# Side-chain changes in a minibinder against YafO

The target, the mRNA interferase YafO from Pseudomonadaceae: MQYAKILVTPEFMELPTWYELFVDFYNFKVCGDHPAYWGRDATLYQKPLGKVQLTDSPAVLQRWEKISDPFYRKVKISEGEHDLWLLYAYDALTNCYLMLNVFGPNAHEHPKFQAYVRELQDKIVQPWIKGRYGAAFEPPEDYEP

The starting 85-residue minibinder: MKRGEISVRLRPKEDYRSARVTLFDPKGRRVLSSVRVEKVKAGYQTVDIPFEEEKKEPFYPARIEYTDKNGKKTVAPPRLARIRE

Backbone model:
Amino acid sequence: MQYAKILVTPEFMELPTWYELFVDFYNFKVCGDHPAYWGRDATLYQKPLGKVQLTDSPAVLQRWEKISDPFYRKVKISEGEHDLWLLYAYDALTNCYLMLNVFGPNAHEHPKFQAYVRELQDKIVQPWIKGRYGAAFEPPEDYEP
Amino acid sequence: MKRGEISVRLRPKEDYRSARVTLFDPKGRRVLSSVRVEKVKAGYQTVDIPFEEEKKEPFYPARIEYTDKNGKKTVAPPRLARIRE
């Protein structure tokens, strides 16, 4: 396989318009297209998790339009009600991403984040890495007409 | 039968003589539309592809094949496209 595979969990597929996030994430990781409405993509301390900064605030999105490097597209502490993370896991051995959830609001300071991540690791991410968890959806592979 | 238009973003690393962009159904078995674009410049650009489809799908795979000045063909990683609203 020459490019990354993007998988989703059943919980992710319960999100409104989950397929729009899936398409944008696929094009981001496979094709290098960073969506204009997405912020910083970063790994989390809790390996192998990563996050993309999201927001539902028009004011934050307008600020981000003036920031050309997505690495600096963040939310302020005062904007906690609009502070959302797109959570994913990455398995470098298989070059696969697993889209997990949108976490928030108040993602940076959420009091339940550590407990949530522990549960996510134990029940989904670690079994997935070991091959004991199936994805609900896979993107199509290369086509030959 | 519904008419639509899908935008596919291209990001060639160099100039090409042409590019062929082919849309498929979500399973990748049936060709829905195919267009050829001439004189493709390096960098970001979009190709708007008209198509007809009885059922709107969440997304459509797109195959992008470049032809260089010597006629050599290169296939880019497939993209996923959505109907532009």

The site on YafO combined a helical face carrying Y19, F22, V23 and Y26, the adjoining loop around D33, and an acidic tail from P140 to P145. All structures and binding effects here came from a prediction model, with nothing measured at the bench.

## F to M at position 24, R to P at position 82

Binder F24 lay against target Y143, while R82 touched target E20 and V23 and paired with D24. The predicted effect of methionine and proline was weaker binding, so the starting design stayed. The variant could not be placed reliably. Proline may have disrupted the strand, though neither change was tried alone.

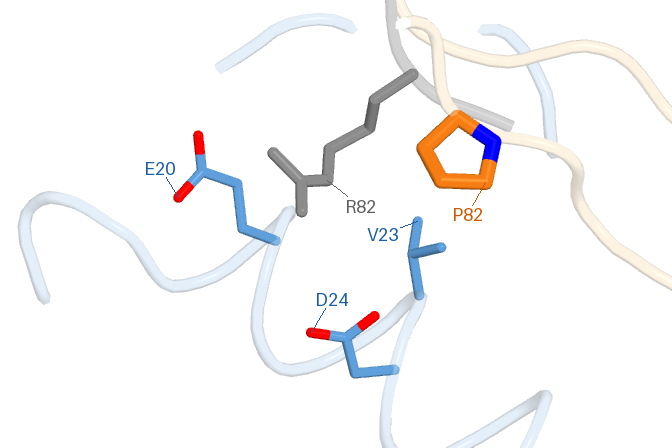
R to P at position 82 beside target E20, V23 and D24, with the old side chain gray, the new orange and target residues blue. Dashes in these pictures mark polar contacts in a single prediction; the discussion ignores those that don't recur across predictions.

## P to V at position 61

Binder P61, in a strand, rested on target Y143. Valine shifted predicted binding favorably, giving a new running best. It made no stable contact, and binder R63 lost target P145, so contacts did not explain the gain. Valine may simply suit a strand better.

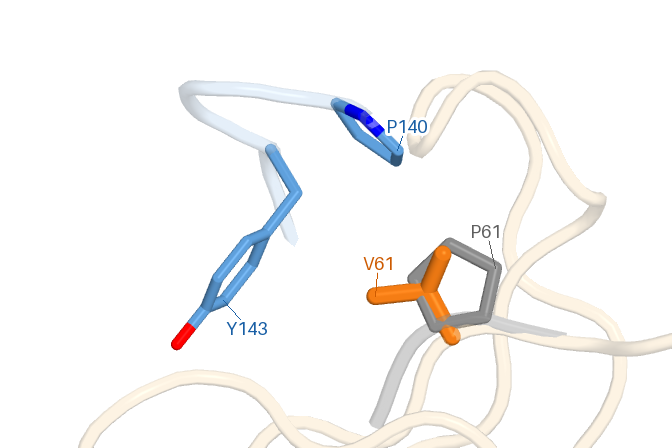
P to V at position 61, with target P140 and Y143.

## P to R at position 26, F to W at position 59

In the binder's loops, P26 grazed target P140, and F59 contacted target F22, V23 and F137. Swapping in arginine and tryptophan made a stronger predicted binder, and both were kept. R26 hydrogen-bonded to the backbone of target E141, while W59 covered target Y19, F22 and V23. Either positive charge near the acidic tail or a broader ring on the helix could have helped.

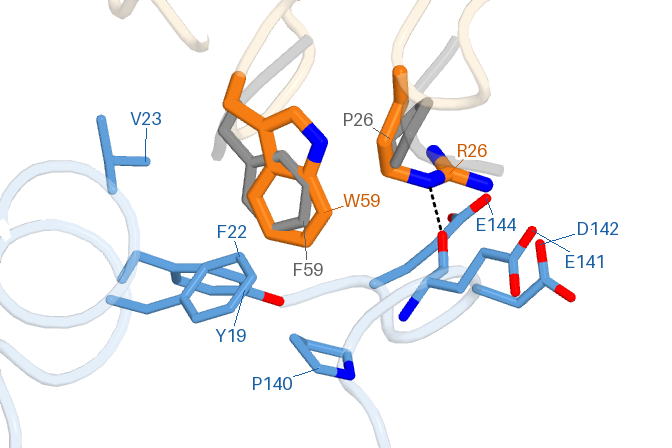
F to W at position 59 and P to R at position 26, with target Y19, F22, V23 and E141.

## Y to H at position 44, V to E at position 75

Binder Y44 brushed target G32 and D33, and V75 had no lasting contact. Per the model, histidine and glutamate probably enhanced recognition, and both were carried forward. Neither engaged the target steadily. Binder R26 gained a salt bridge to target D142, but any link was indirect.

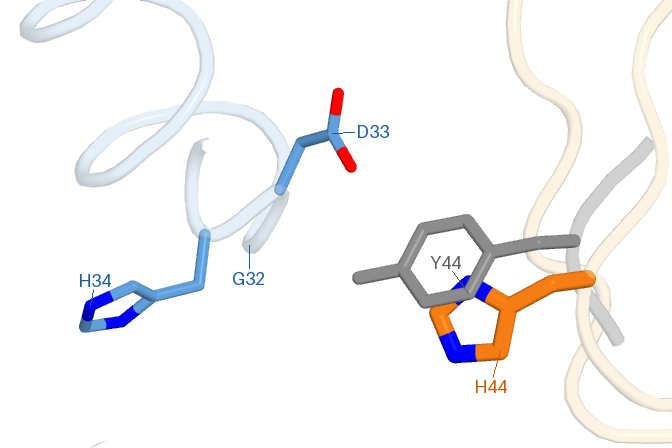
Y to H at position 44, with target G32, D33 and H34.

## W to Y at position 59, P to F at position 77

Binder W59 now touched target Y19, F22, V23 and Y143, and P77 met target Y3. Modelling the pair suggested poorer binding, and it was dropped. Y59 kept the helix contacts but lost Y143, while F77 reached target M1, Y3 and V30. The smaller ring at 59, or binder R26's lost salt bridge, may have outweighed that added packing.

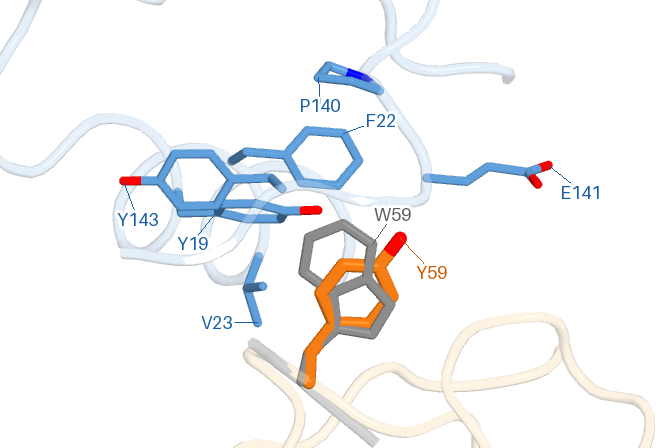
W to Y at position 59, with target Y19, F22, V23 and Y143.

## V to L at position 37, W to F at position 59

Binder V37, in a strand, had no steady partner, whereas W59 spanned the target's helix and tail. With leucine and phenylalanine, the expected effect was much weaker binding, and neither was kept. L37 stayed out of contact, and F59 held only target Y19 and V23. This again hinted that tryptophan's breadth mattered.

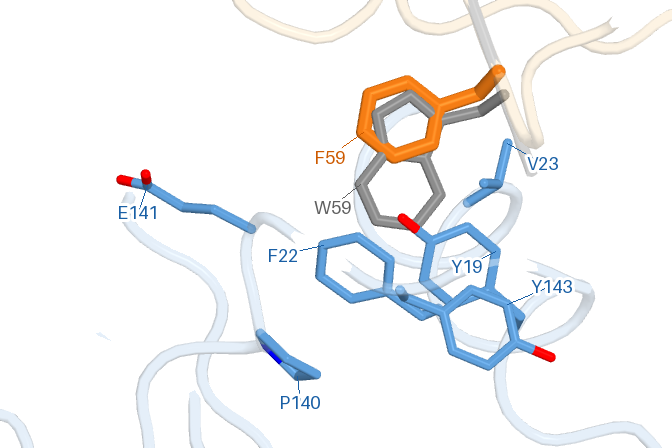
W to F at position 59, with target Y19, F22, V23 and Y143.

## R to H at position 26, L to I at position 80

Binder R26 paired with target D142. L80 nestled against target F22, V23, Y26 and P145, its backbone bonded to target N27. Placed in the running best, histidine and isoleucine shifted predicted binding very unfavorably. H26 bonded to the target's E141 backbone without a salt bridge, and I80 lost P145. Lost charge or isoleucine's branching near the backbone could have been responsible.

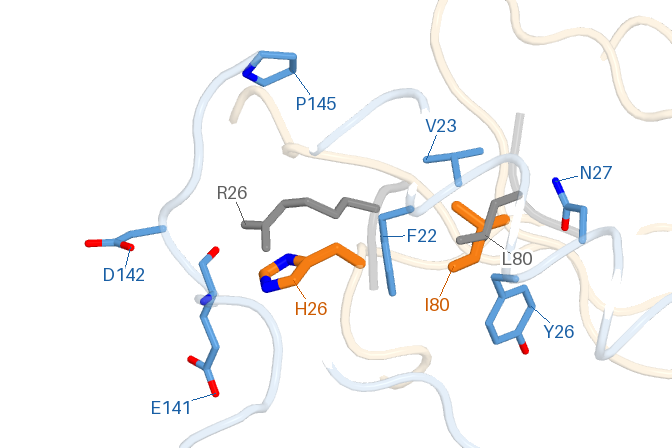
L to I at position 80 and R to H at position 26, with target F22, Y26, D142 and P145.

## R to T at position 29, R to I at position 79

Binder R29 paired with target E144, while R79 lay on target C31 and paired with D33. Threonine and isoleucine left a weaker predicted binder and were discarded. I79 retained C31, but both salt bridges disappeared, suggesting that packing could not replace charge.

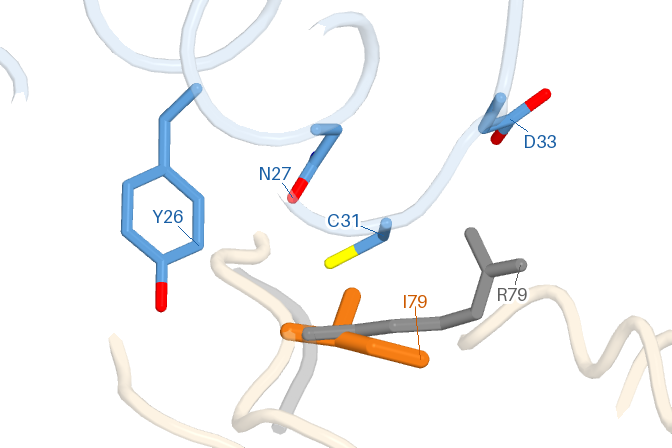
R to I at position 79, with target C31 and D33.

## A to L at position 76, R to P at position 79

Binder A76 skimmed target Y3, and R79 held target C31 and D33. According to the model, leucine and proline probably impaired recognition, so the running best stood. L76 found no steady partner and P79 kept only C31, again consistent with D33 favoring a positive neighbor.

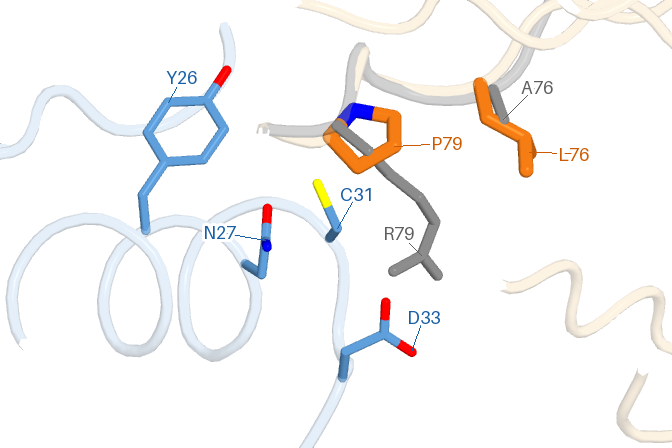
R to P at position 79 and A to L at position 76, with target C31 and D33.

## K to H at position 27, L to N at position 80

Binder K27 touched target D142, and L80 occupied the target's hydrophobic helical face. The calculation for histidine and asparagine suggested far poorer binding, and both were dropped. H27 moved to target E141. N80 kept its backbone bond but lost target F22 and P145, plausibly because a polar amide suits that greasy surface poorly.

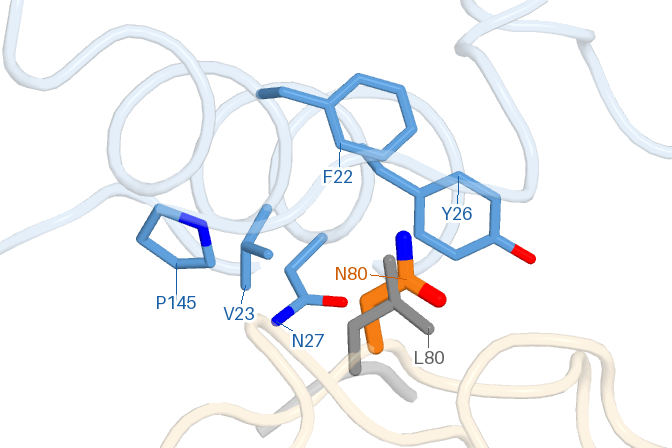
L to N at position 80, with target F22, V23, Y26 and P145.

## K to P at position 13, K to R at position 27

Binder K13 had no regular contact, while K27 leaned on target D142. The computed effect of proline and arginine was stronger binding, and both joined the running best. P13 remained unengaged, but R27 formed a salt bridge with D142 and touched target E144. Its broad guanidinium group offered a plausible, unisolated explanation.

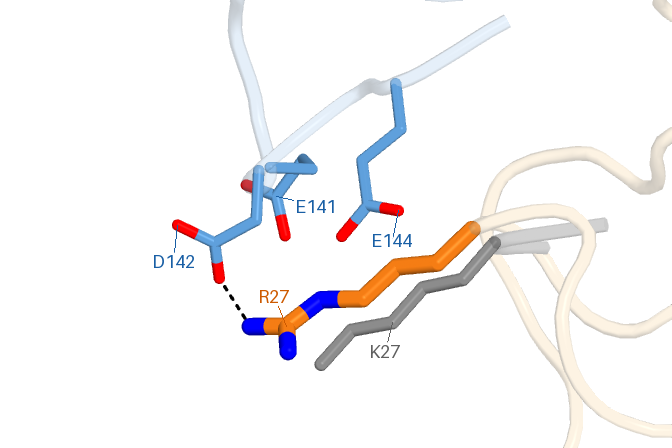
K to R at position 27, with target E141, D142 and E144.

## R to L at position 26, R to P at position 27

Both binder arginines paired with target D142. Leucine and proline in their place shifted modelled binding sharply for the worse and were rejected. No dependable binding arrangement emerged, perhaps because the loop had lost two charges facing the acidic tail.

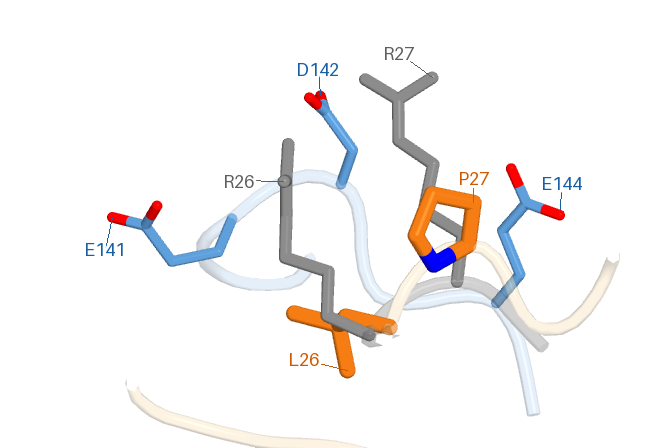
R to P at position 27 and R to L at position 26, overlaid on the earlier design's pose, with target E141, D142 and E144.

## R to N at position 9, L to Y at position 80

Binder R9 scarcely reached target D33 and H34, and L80 sat on target F22, V23 and Y26. Swapping in asparagine and tyrosine gave a weaker predicted binder, which was set aside. N9 hydrogen-bonded to D33 and Y80 kept leucine's partners, but binder R26 traded target D142 for E144. The bulkier ring may have altered the fit.

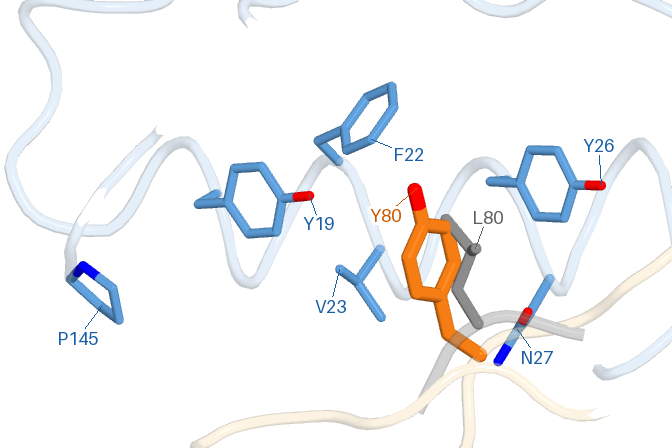
L to Y at position 80, with target F22, V23 and Y26.

## R to E at position 26, V to S at position 61

Binder R26 held target E141 and D142, while V61 grazed target P145. Per the model, glutamate and serine probably impaired recognition severely, and neither was retained. The complex was too uncertain for reading contacts, but repulsion between E26 and the acidic tail was a reasonable suspect.

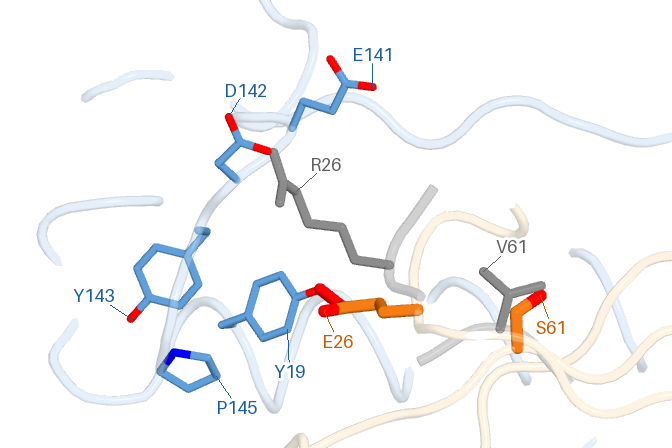
R to E at position 26 and V to S at position 61, with target E141, D142 and P145.

## R to K at position 79, L to I at position 80

Binder R79 engaged target C31 and D33, beside L80 on the target helix. Modelling these conservative changes suggested much poorer binding, so both were dropped. K79 preserved its contacts, but I80 lost target F22, and salt bridges to the tail rearranged. Both variants containing I80 fared badly, hinting that leucine's shape mattered.

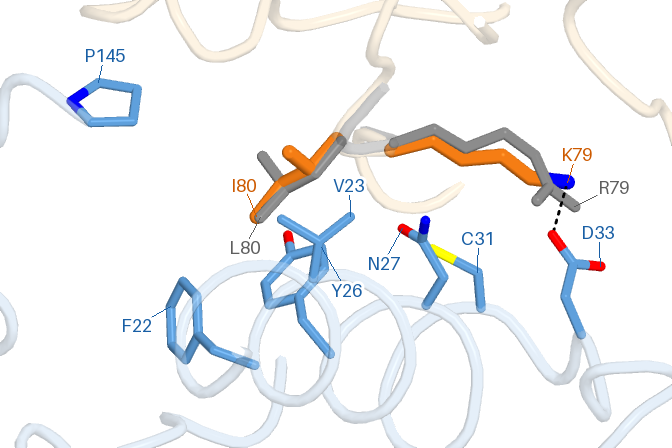
L to I at position 80 and R to K at position 79, with target F22, Y26, C31 and D33.

## R to N at position 9, P to Y at position 58

Binder R9 lightly contacted target D33 and H34, and P58 rested on target Y19 and E141. The predicted effect of asparagine and tyrosine was far weaker binding, leaving the running best unchanged. N9 again bonded to D33, and Y58 spread along target Y143 to P145. Binder R26 lost its bridge to target D142, so the ring may have displaced the tail.

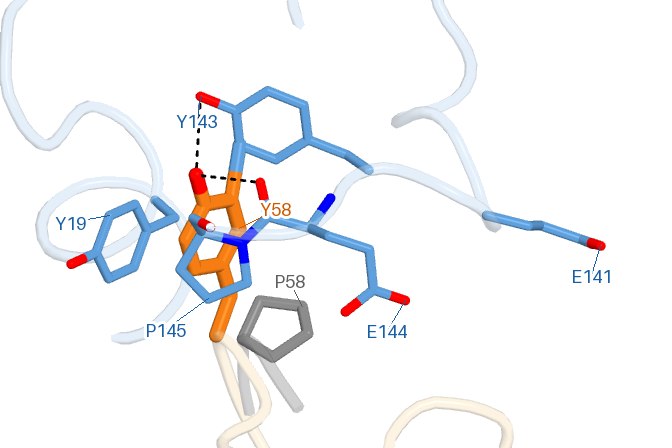
P to Y at position 58, with target Y19, Y143, E144 and P145.

## R to S at position 26, R to N at position 29

Binder R26 and R29 paired with target D142 and E144 respectively. Serine and asparagine shifted computed binding unfavorably and were not kept. Neither made lasting contact, presumably lacking the necessary reach and charge.

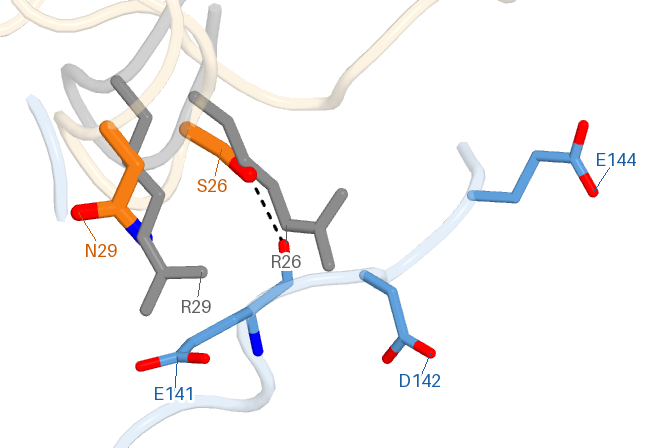
R to S at position 26 and R to N at position 29, with target E141, D142 and E144.

## R to Q at position 11, R to M at position 82

Binder R11 bonded to the backbone of target C31 and G32. R82 lay on target Y19, E20 and V23, no longer paired with D24. Glutamine and methionine left a stronger predicted binder, the new running best. Q11 kept the G32 bond, M82 kept the packing, and binder R84 gained a salt bridge to D24. Methionine may have suited what had become a packing role.

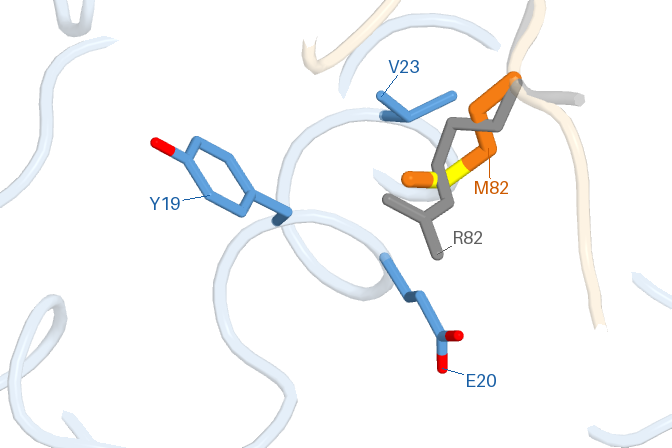
R to M at position 82, with target Y19, E20 and V23.

## Q to K at position 11

Binder Q11 hydrogen-bonded to the backbone of target G32. In the model, lysine probably left recognition about the same, so glutamine stayed. K11 made the same bond, suggesting that either donor sufficed.

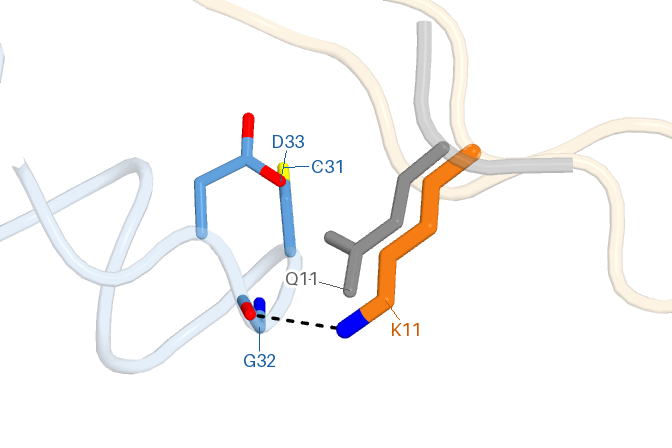
Q to K at position 11, with target C31, G32 and D33.

## The best design and what the predictions favor

The best design overall: MKRGEISVRLQPPEDYRSARVTLFDRRGRRVLSSVRVEKVKAGHQTVDIPFEEEKKEPWYVARIEYTDKNGKKTEAPPRLAMIRE

It differed from the start by Q11, P13, R26, R27, H44, W59, V61, E75 and M82, and was predicted to bind far better, with a confidently modelled interface.

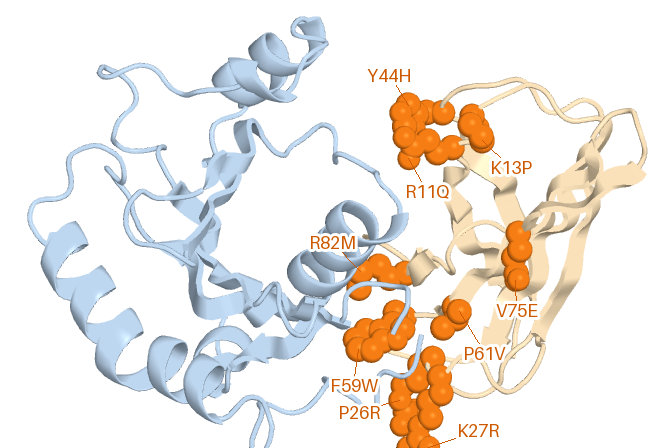
The final complex, with the target pale blue, the binder pale orange and changed side chains as orange spheres.

Against the target's helical face, the predictions favor well-fitted hydrophobic binder residues: tryptophan at 59, leucine at 80 and methionine at 82, with the binder backbone at 78 and 80 bonding to target Y26 and N27. Around that patch they favor arginines, at binder positions 26, 27 and 29 for target D142 and E144, at 79 for target D33, and at 84 for target D24. Binder position 11 accepts glutamine or lysine as a hydrogen-bond donor.

They argue against removing or reversing the charges facing the tail and D33, shrinking the ring at 59, replacing L80 even with isoleucine, or introducing tyrosine at 58 or proline at 79 or 82. Most changes came in pairs, so these preferences are firmest where several variants agreed, at binder positions 26, 59, 79 and 80.